# Designing a minibinder against an ATP synthase delta/epsilon domain

The target is a Microgenomates group protein containing the N-terminal domain of the ATP synthase F1 delta/epsilon subunit. The site spans several of its strands, nearby loops and a short helix near the end of the chain.

Target sequence: MDTLQVRIVSPKGEVFKGEATAVSSRNSVGNFDILPQHANFVTLVRSEKIVVRLISGKAVEFKYDLAIVHAGLGKVDIYTDVPEEMTAK

Starting binder, 68 residues: SNYYKFSSKKDSLEIVSRLIEAIEYRLEELEEEGDEENEEYIEYLRSLLKILKKARKNRDAFIIFLDQ

Backbone model:
């Protein structure tokens, strides 16, 4: 079974680490799903739920004012609480 | 405004470069201060910077809100 290694990191430390079958959220383009055979990308998620589907079948939800999501090489790294001034202009 | 801009490949590289520069500037400030209580935040910024630089080198797609 193909899986994703998901890591959620805040300025104060790691929030979550685990295996998942999917990560779903919404960005400026629309809804997106990250599956194990995904394209590589970086996006911003602003005030939208980030849903991590665990290998158990359970889904956990996270929500942050601003997060950067990087998907690549079977990994999803989510950086929470990105200061707004870094994304301005 | 309540719009977002779908970035072209060139625009995406410019946006990610500005973000990298902002993080680098913030790191310089924090490292110059030398305050131990900022150590976790410095590690967070360094990790984020590494991811963004790798994504830029690899030409990953970027979708970043600029405004409203």

Initially, the binder's first helix lies against target Met86, its second covers target Pro11 and Tyr79, and a short strand pairs with target Val42 and Leu44. All structures and binding effects here are computed predictions, not measurements. Each round makes replacements in the template, meaning the best design so far.

1. Ile64Thr changes a strand residue that rests on target Leu44. Introduced into this binder, it is a predicted setback for binding. Threonine only grazes target Ser28, Val29 and Thr43, and binder Ile63 loses a hydrogen bond to target Thr43. The smaller, more polar side chain probably seats the strand less well.

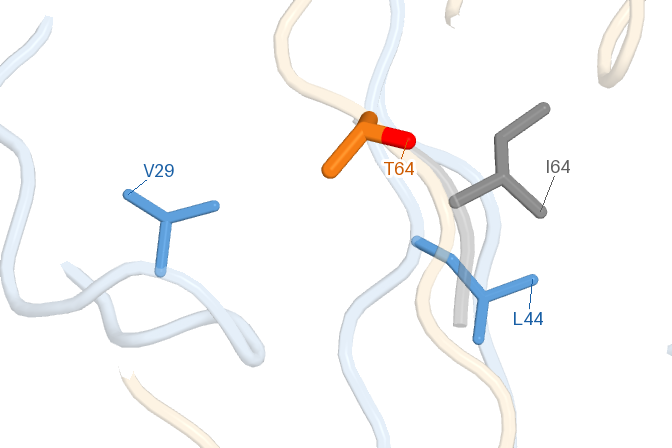
Ile64Thr near target Val29 and Leu44, with the old side chain gray, the new one orange and target residues blue. These views use one predicted model apiece and draw its polar contacts as dashes; only those that persist from model to model count as bonds in the text.

2. Asp60Tyr replaces a second-helix residue that touches target Asn40 and hydrogen-bonds to target His70. The variant's predicted affinity, compared with the template's, is far lower. Tyrosine keeps the Asn40 contact but drops the hydrogen bond, suggesting that a bulky ring cannot stand in for the short carboxylate.

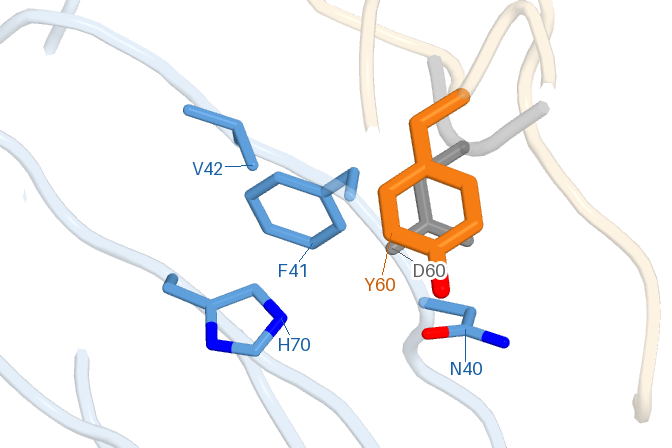
Asp60Tyr beside target Asn40 and His70.

3. The Ala22Lys variant lengthens a first-helix residue touching target Met86. It is predicted to be the stronger binder and becomes the template. Lysine touches the same methionine, so the gain has no obvious new partner behind it, though a longer hydrocarbon stem may cover Met86 better.

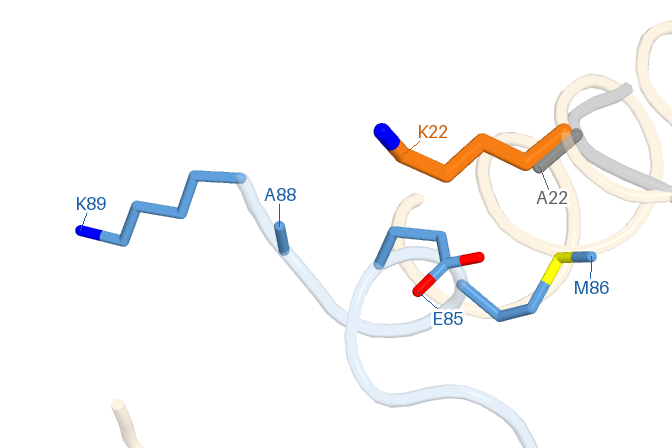
Ala22Lys with target Glu85, Met86 and Ala88.

4. Leu19Thr + Phe62Tyr + Leu66Met changes a first-helix contact with target Met86 and two loop residues that skim target Val42 and Ser28, respectively. Put simply, the trio is predicted to make the binder stick more tightly, and it is carried forward. In a shifted pose, Thr19 both touches Met86 and hydrogen-bonds to its backbone. Tyr62 lies against target Ala39 and Phe41 and pairs with the backbone of target Asn40 and Val42, while Met66 makes only glancing contacts. The added hydrogen bonds may help, but no replacement can be credited alone.

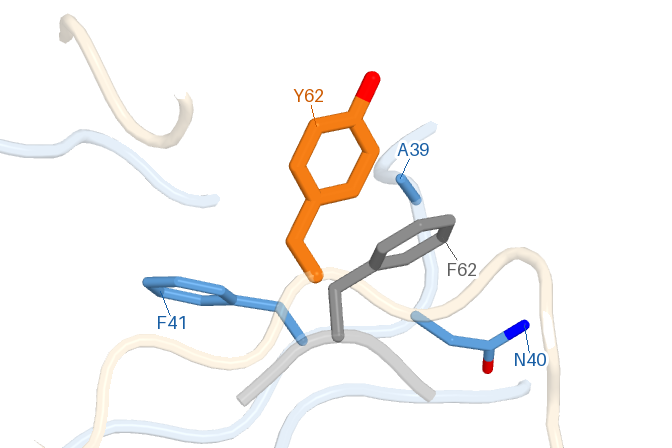
Phe62Tyr with target Ala39, Asn40 and Phe41.

5. Leu48Gln + Asp60Glu + Tyr62Lys alters a second-helix leucine against target Ile68 and Tyr79, an aspartate now just brushing target Asn40, and the tyrosine on target Ala39 and Phe41. Predicted affinity falls sharply relative to the template. The pose shifts: Gln48 bonds to the backbone of target Thr80 but leaves Tyr79, Lys62 hardly engages, and binder Thr19 loses target Met86. Trading hydrophobic surface for polar groups is a plausible cause.

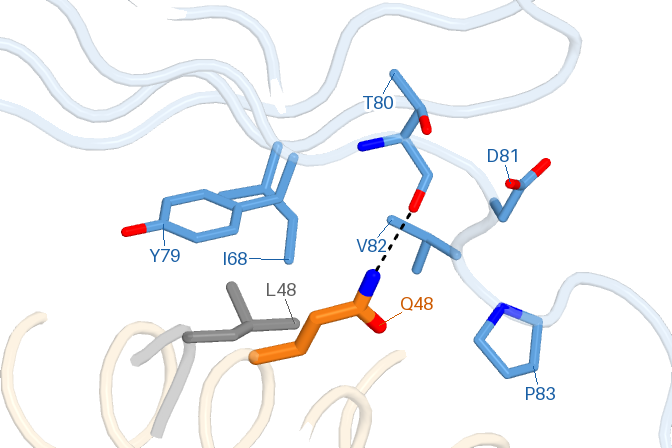
Leu48Gln among target Ile68, Tyr79, Thr80 and Val82.

6. Tyr44Ser + Ser47Phe + Ile51Lys changes three second-helix residues around target Tyr79, with Tyr44 also covering target Val9 through Pro11. In this binder, the set is a large predicted setback. The binder adopts a different pose, where Ser44 touches only Tyr79, Phe47 finds no lasting partner and Lys51 touches target His70. Losing both the ring at 44 and the Ser47 hydrogen bond to Tyr79 may unseat the helix.

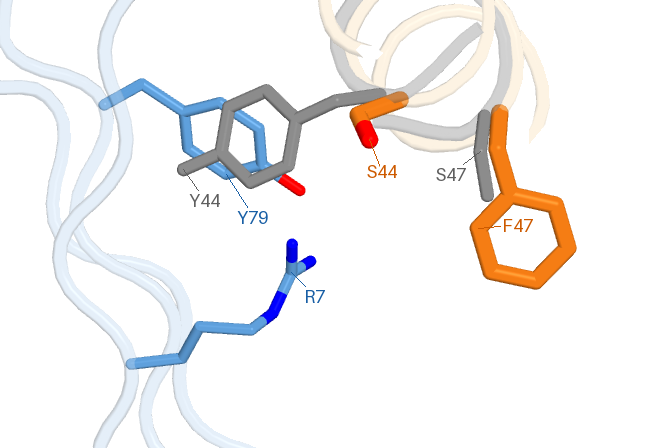
Tyr44Ser and Ser47Phe near target Arg7 and Tyr79, with the old binder laid onto the new pose.

7. Arg18Gln + Tyr44Trp + Ala61Asp replaces residues touching, respectively, target Lys89, the target's Val9 to Pro11 stretch and Tyr79, and target Asn40. Modelled affinity is far higher than the template's, and this variant takes its place. Trp44 bonds to the Val9 backbone and extends to target Val82, Gln18 stays on Lys89, and the Asp61 backbone bonds to Asn40. Binder Asp11 and Glu14 gain salt bridges to Lys89, while binder Tyr62 gives up its backbone pairing. The broader ring and new charge pairs probably contribute, though their shares are unknown.

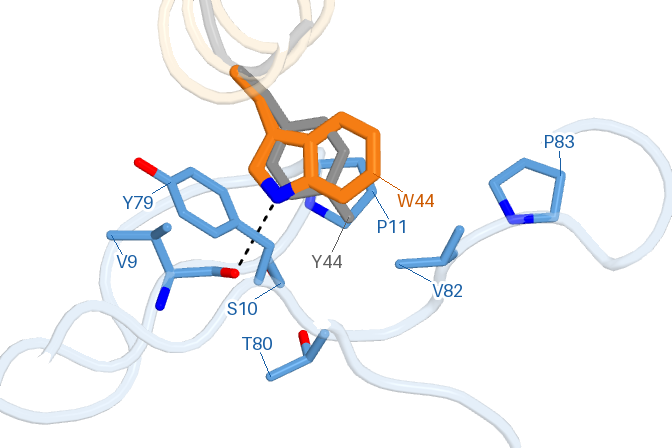
Tyr44Trp with target Val9, Pro11, Tyr79 and Val82.

8. The Gln18Arg + Glu40Leu + Tyr41Glu variant changes helix residues touching target Lys89, Lys12 and Pro11, respectively. It is predicted to be neither stronger nor weaker, so the template stays. All three keep their partners, although Glu41 holds Pro11 only through a backbone hydrogen bond. The ring at 41 appears dispensable.

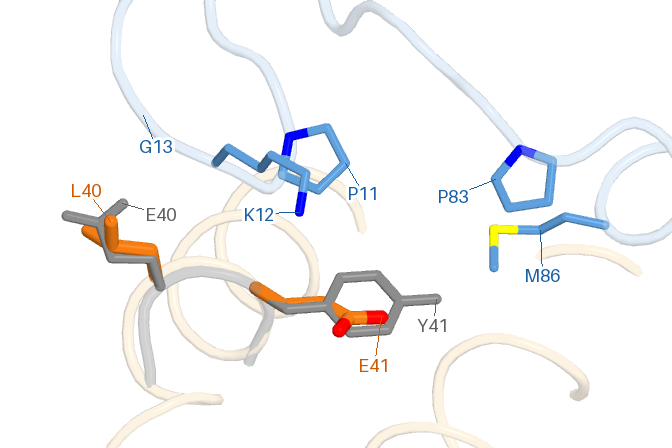
Glu40Leu and Tyr41Glu near target Pro11 and Lys12.

9. Glu40Leu + Ile51Ala + Ile63Glu alters the contact with target Lys12, a helix residue on target His70 and Tyr79, and a strand residue on target Phe41. The binder is expected to stick just as before. Leu40 and Ala51 keep their partners, and Glu63 loses Phe41 but still pairs with target Asn40 and Val42. Position 63 seems to work mainly through its backbone.

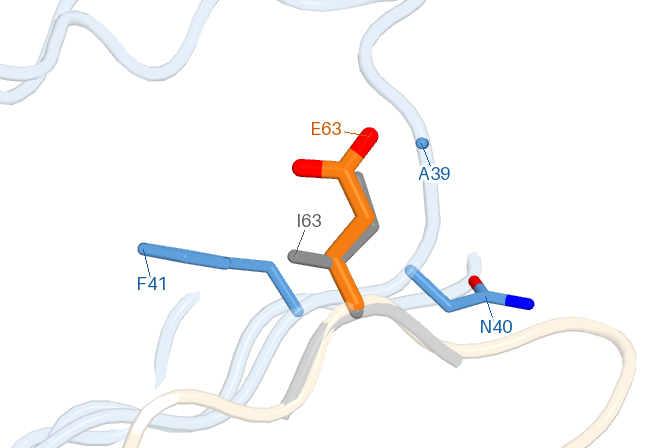
Ile63Glu alongside target Ala39, Asn40 and Phe41.

10. Gln18Trp + Thr19Arg + Tyr62Trp enlarges the residues on target Lys89 and Met86, plus the tyrosine that now hydrogen-bonds to target His70. Computed affinity drops far below the template's. Trp18 moves onto target Met86 through Ala88, and the Lys89 salt bridges vanish. Arg19 keeps only its bond to the Met86 backbone, and Trp62 lacks the His70 bond. These spots may be too snug for larger side chains.

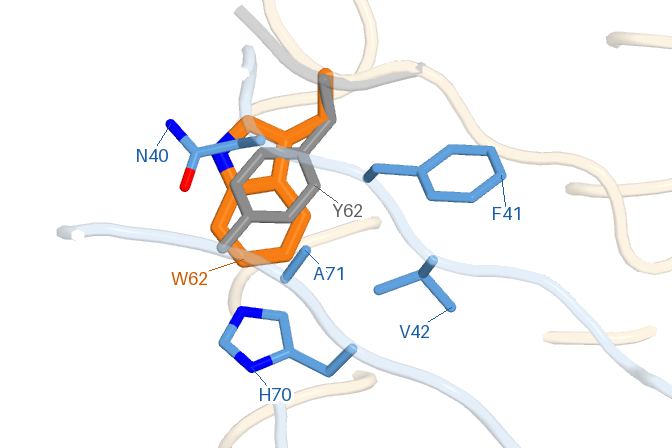
Tyr62Trp with target Asn40, Phe41 and His70.

11. Glu40Leu + Asp61Glu + Phe65Tyr changes residues meeting target Lys12, Asn40 and Val29, respectively. Introduced together, they are a neutral change for predicted binding. Each keeps its contacts, although binder Glu14 loses its salt bridge. Positions 61 and 65 hydrogen-bond through their backbones, which probably explains their tolerance.

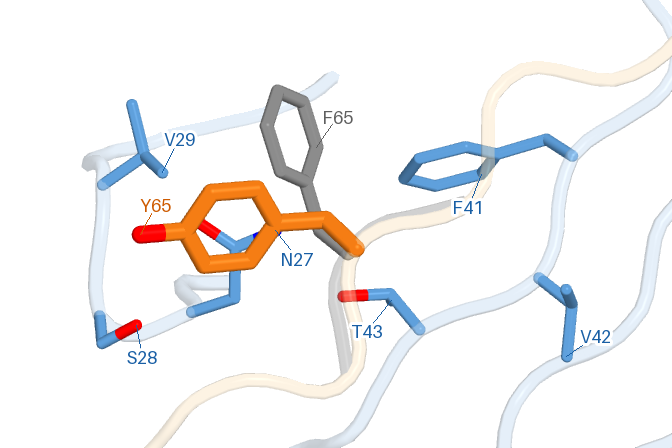
Phe65Tyr near target Val29, Val42 and Thr43.

12. Lys22Ala + Arg26Ile + Glu40Ala removes a lysine that touches target Met86 and now bonds to the backbone of target Glu85 and Ala88, an arginine without a steady partner, and the glutamate on target Lys12. Predicted affinity is far lower than the template's. The model settles on no reliable complex, so new contacts cannot be read. Losing Lys22 is a reasonable suspect given round 3, but the other replacements may contribute.

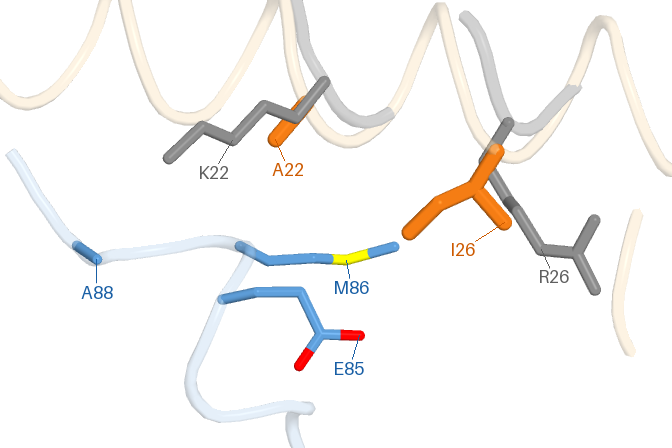
Lys22Ala and Arg26Ile near target Glu85, Met86 and Ala88, with the variant laid onto the earlier design's pose.

13. The Ile23Lys + Ile51Val + Met66Phe variant changes residues on target Met86, on target His70 and Tyr79, and on the target's Val42 to Leu44 strand and Ile68. It is modelled as the weaker binder. Val51 and Phe66 keep their partners, but Lys23 leaves Met86 and the salt bridges to target Lys89 disappear. A charge in the methionine's hydrophobic surroundings may disturb the first helix.

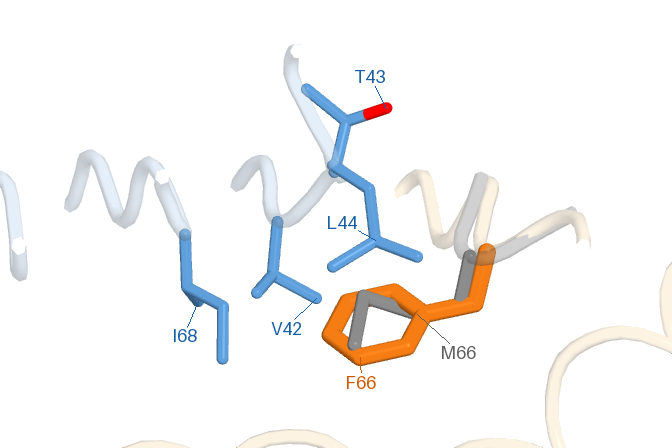
Met66Phe with target Val42, Thr43, Leu44 and Ile68.

14. Tyr41Glu + Ile51Ala + Ile63Lys replaces side chains on target Pro11, on target His70 and Tyr79, and on target Phe41. Put simply, the binder is predicted to hold on as before. Ala51 keeps only His70, Lys63 reaches target Ala39, and the backbone bonds at 41 and 63 survive. Position 63 has now accepted either charge, again pointing to a backbone role.

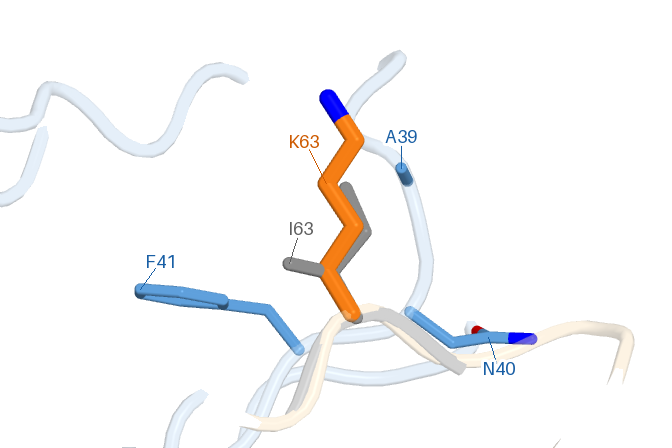
Ile63Lys beside target Ala39, Asn40 and Phe41.

15. Asp11Gln + Phe65Thr + Gln68Tyr alters a salt bridge to target Lys89, a strand contact with target Val29, and the binder's last residue, which hydrogen-bonds to target Arg46 and Thr87. Computed affinity matches the template's. Both Lys89 salt bridges go, Thr65 preserves the strand pairing, and Tyr68 rests on target Leu44 and Arg46. Either the lost polar contacts count for little or the new packing offsets them.

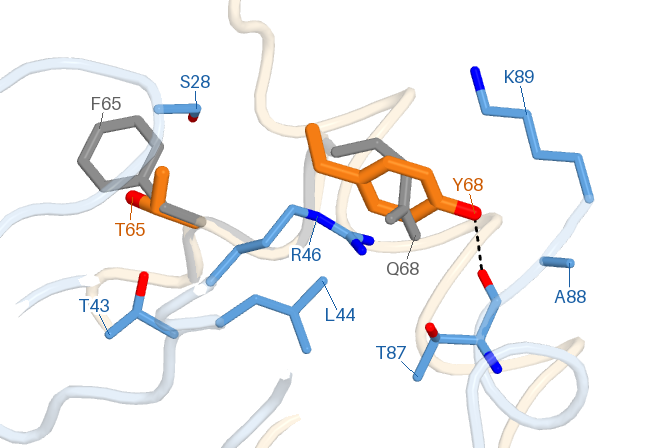
Phe65Thr and Gln68Tyr with target Leu44, Arg46 and Thr87.

16. Glu40Asp shortens the second-helix side chain touching target Lys12. On its own, it is a neutral change for predicted binding. Aspartate keeps that contact, so length seems unimportant here, and binder Asp11 loses its salt bridge at no evident cost.

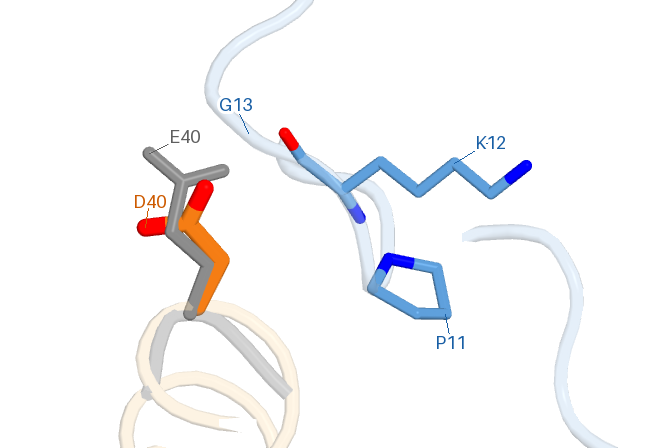
Glu40Asp near target Pro11, Lys12 and Gly13.

17. Glu40Leu, now alone, removes the charge beside target Lys12. The variant's predicted affinity is about the same as the template's. Leucine also leans on Lys12, and the binder's Asp11 salt bridge again drops out. This contact apparently needs no charge pairing.

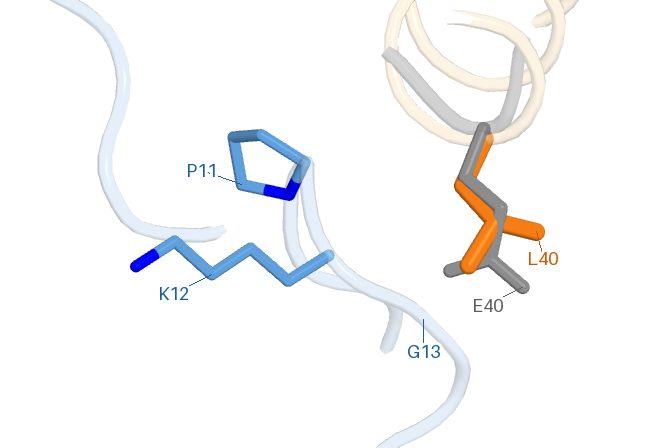
Glu40Leu near target Pro11, Lys12 and Gly13.

18. The Thr19Leu + Tyr62Asn + Gln68Trp variant replaces residues that hydrogen-bond to the target's Met86 backbone, its His70, and its Arg46 and Thr87. It is predicted to be a much weaker binder. Leu19 still touches Met86, Asn62 only target Asn40, and Trp68 target Leu44 and Thr87. Those hydrogen bonds are all gone, as are the salt bridges to target Lys89, and the remaining packing presumably cannot compensate.

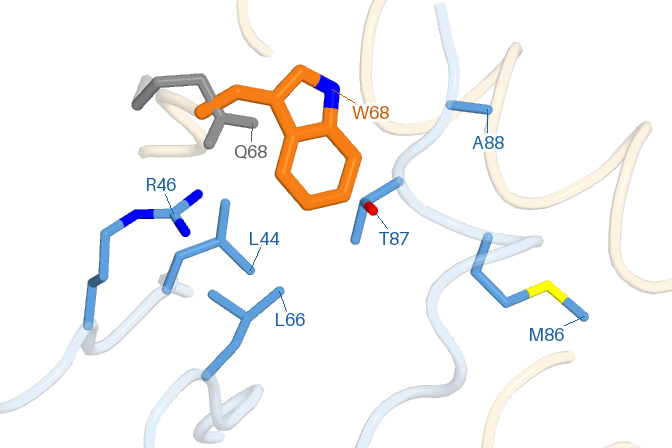
Gln68Trp with target Leu44, Arg46 and Thr87.

19. Phe65Asn changes the strand residue that touches target Val29 and pairs with target Val42 and Leu44. The binder is expected to stick about as tightly as before. Asparagine trades Val29 for a hydrogen bond to target Ser28 and keeps the pairing. As with tyrosine and threonine, the backbone seems to matter most.

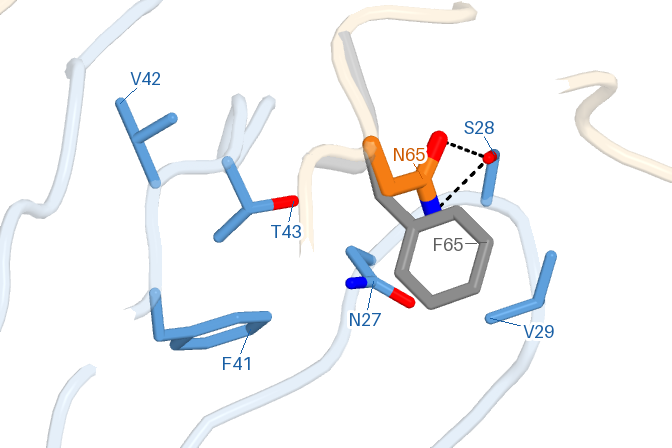
Phe65Asn near target Ser28, Val29 and Val42.

The best design overall is the round 7 template, predicted to bind far better than the start. It carries Arg18Gln + Leu19Thr + Ala22Lys + Tyr44Trp + Ala61Asp + Phe62Tyr + Leu66Met.

Final sequence: SNYYKFSSKKDSLEIVSQTIEKIEYRLEELEEEGDEENEEYIEWLRSLLKILKKARKNRDDYIIFMDQ

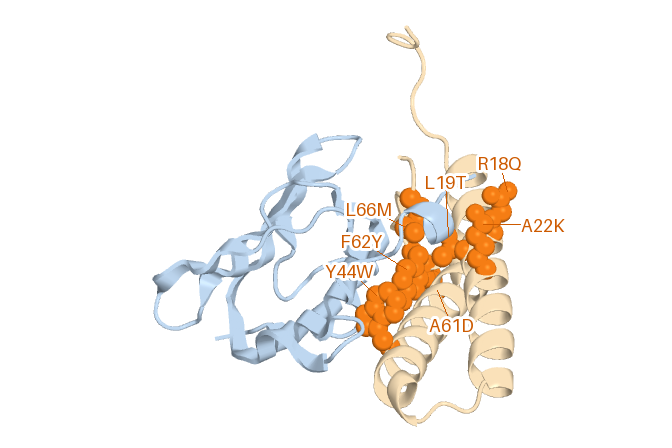
The final complex, with the target pale blue, the binder pale orange and side chains that differ from the start as orange spheres.

The predictions favor a binder that holds three patches of this target. Around target Met86, they favor a long lysine at binder position 22, a small hydrogen-bonding threonine at 19 and a hydrophobic residue at 23. Over target Pro11, Ile68 and Tyr79, they favor a broad aromatic at 44, supported by serine at 47 and leucine at 48. Along target Asn40 to Leu44, they favor intact backbone pairing, isoleucine at 64 and a tyrosine at 62 that reaches target His70. Among the gains, only Lys22 is tested alone, so the rest are inferred from combinations.

Binder positions 40, 41, 63 and 65 accept varied side chains, 51 can shrink, and the salt bridges to target Lys89 appear expendable. The predictions disfavor a bulky ring at 60, and combinations that put polar residues at 23 or 48, strip the ring from 44, or replace Thr19 and Tyr62.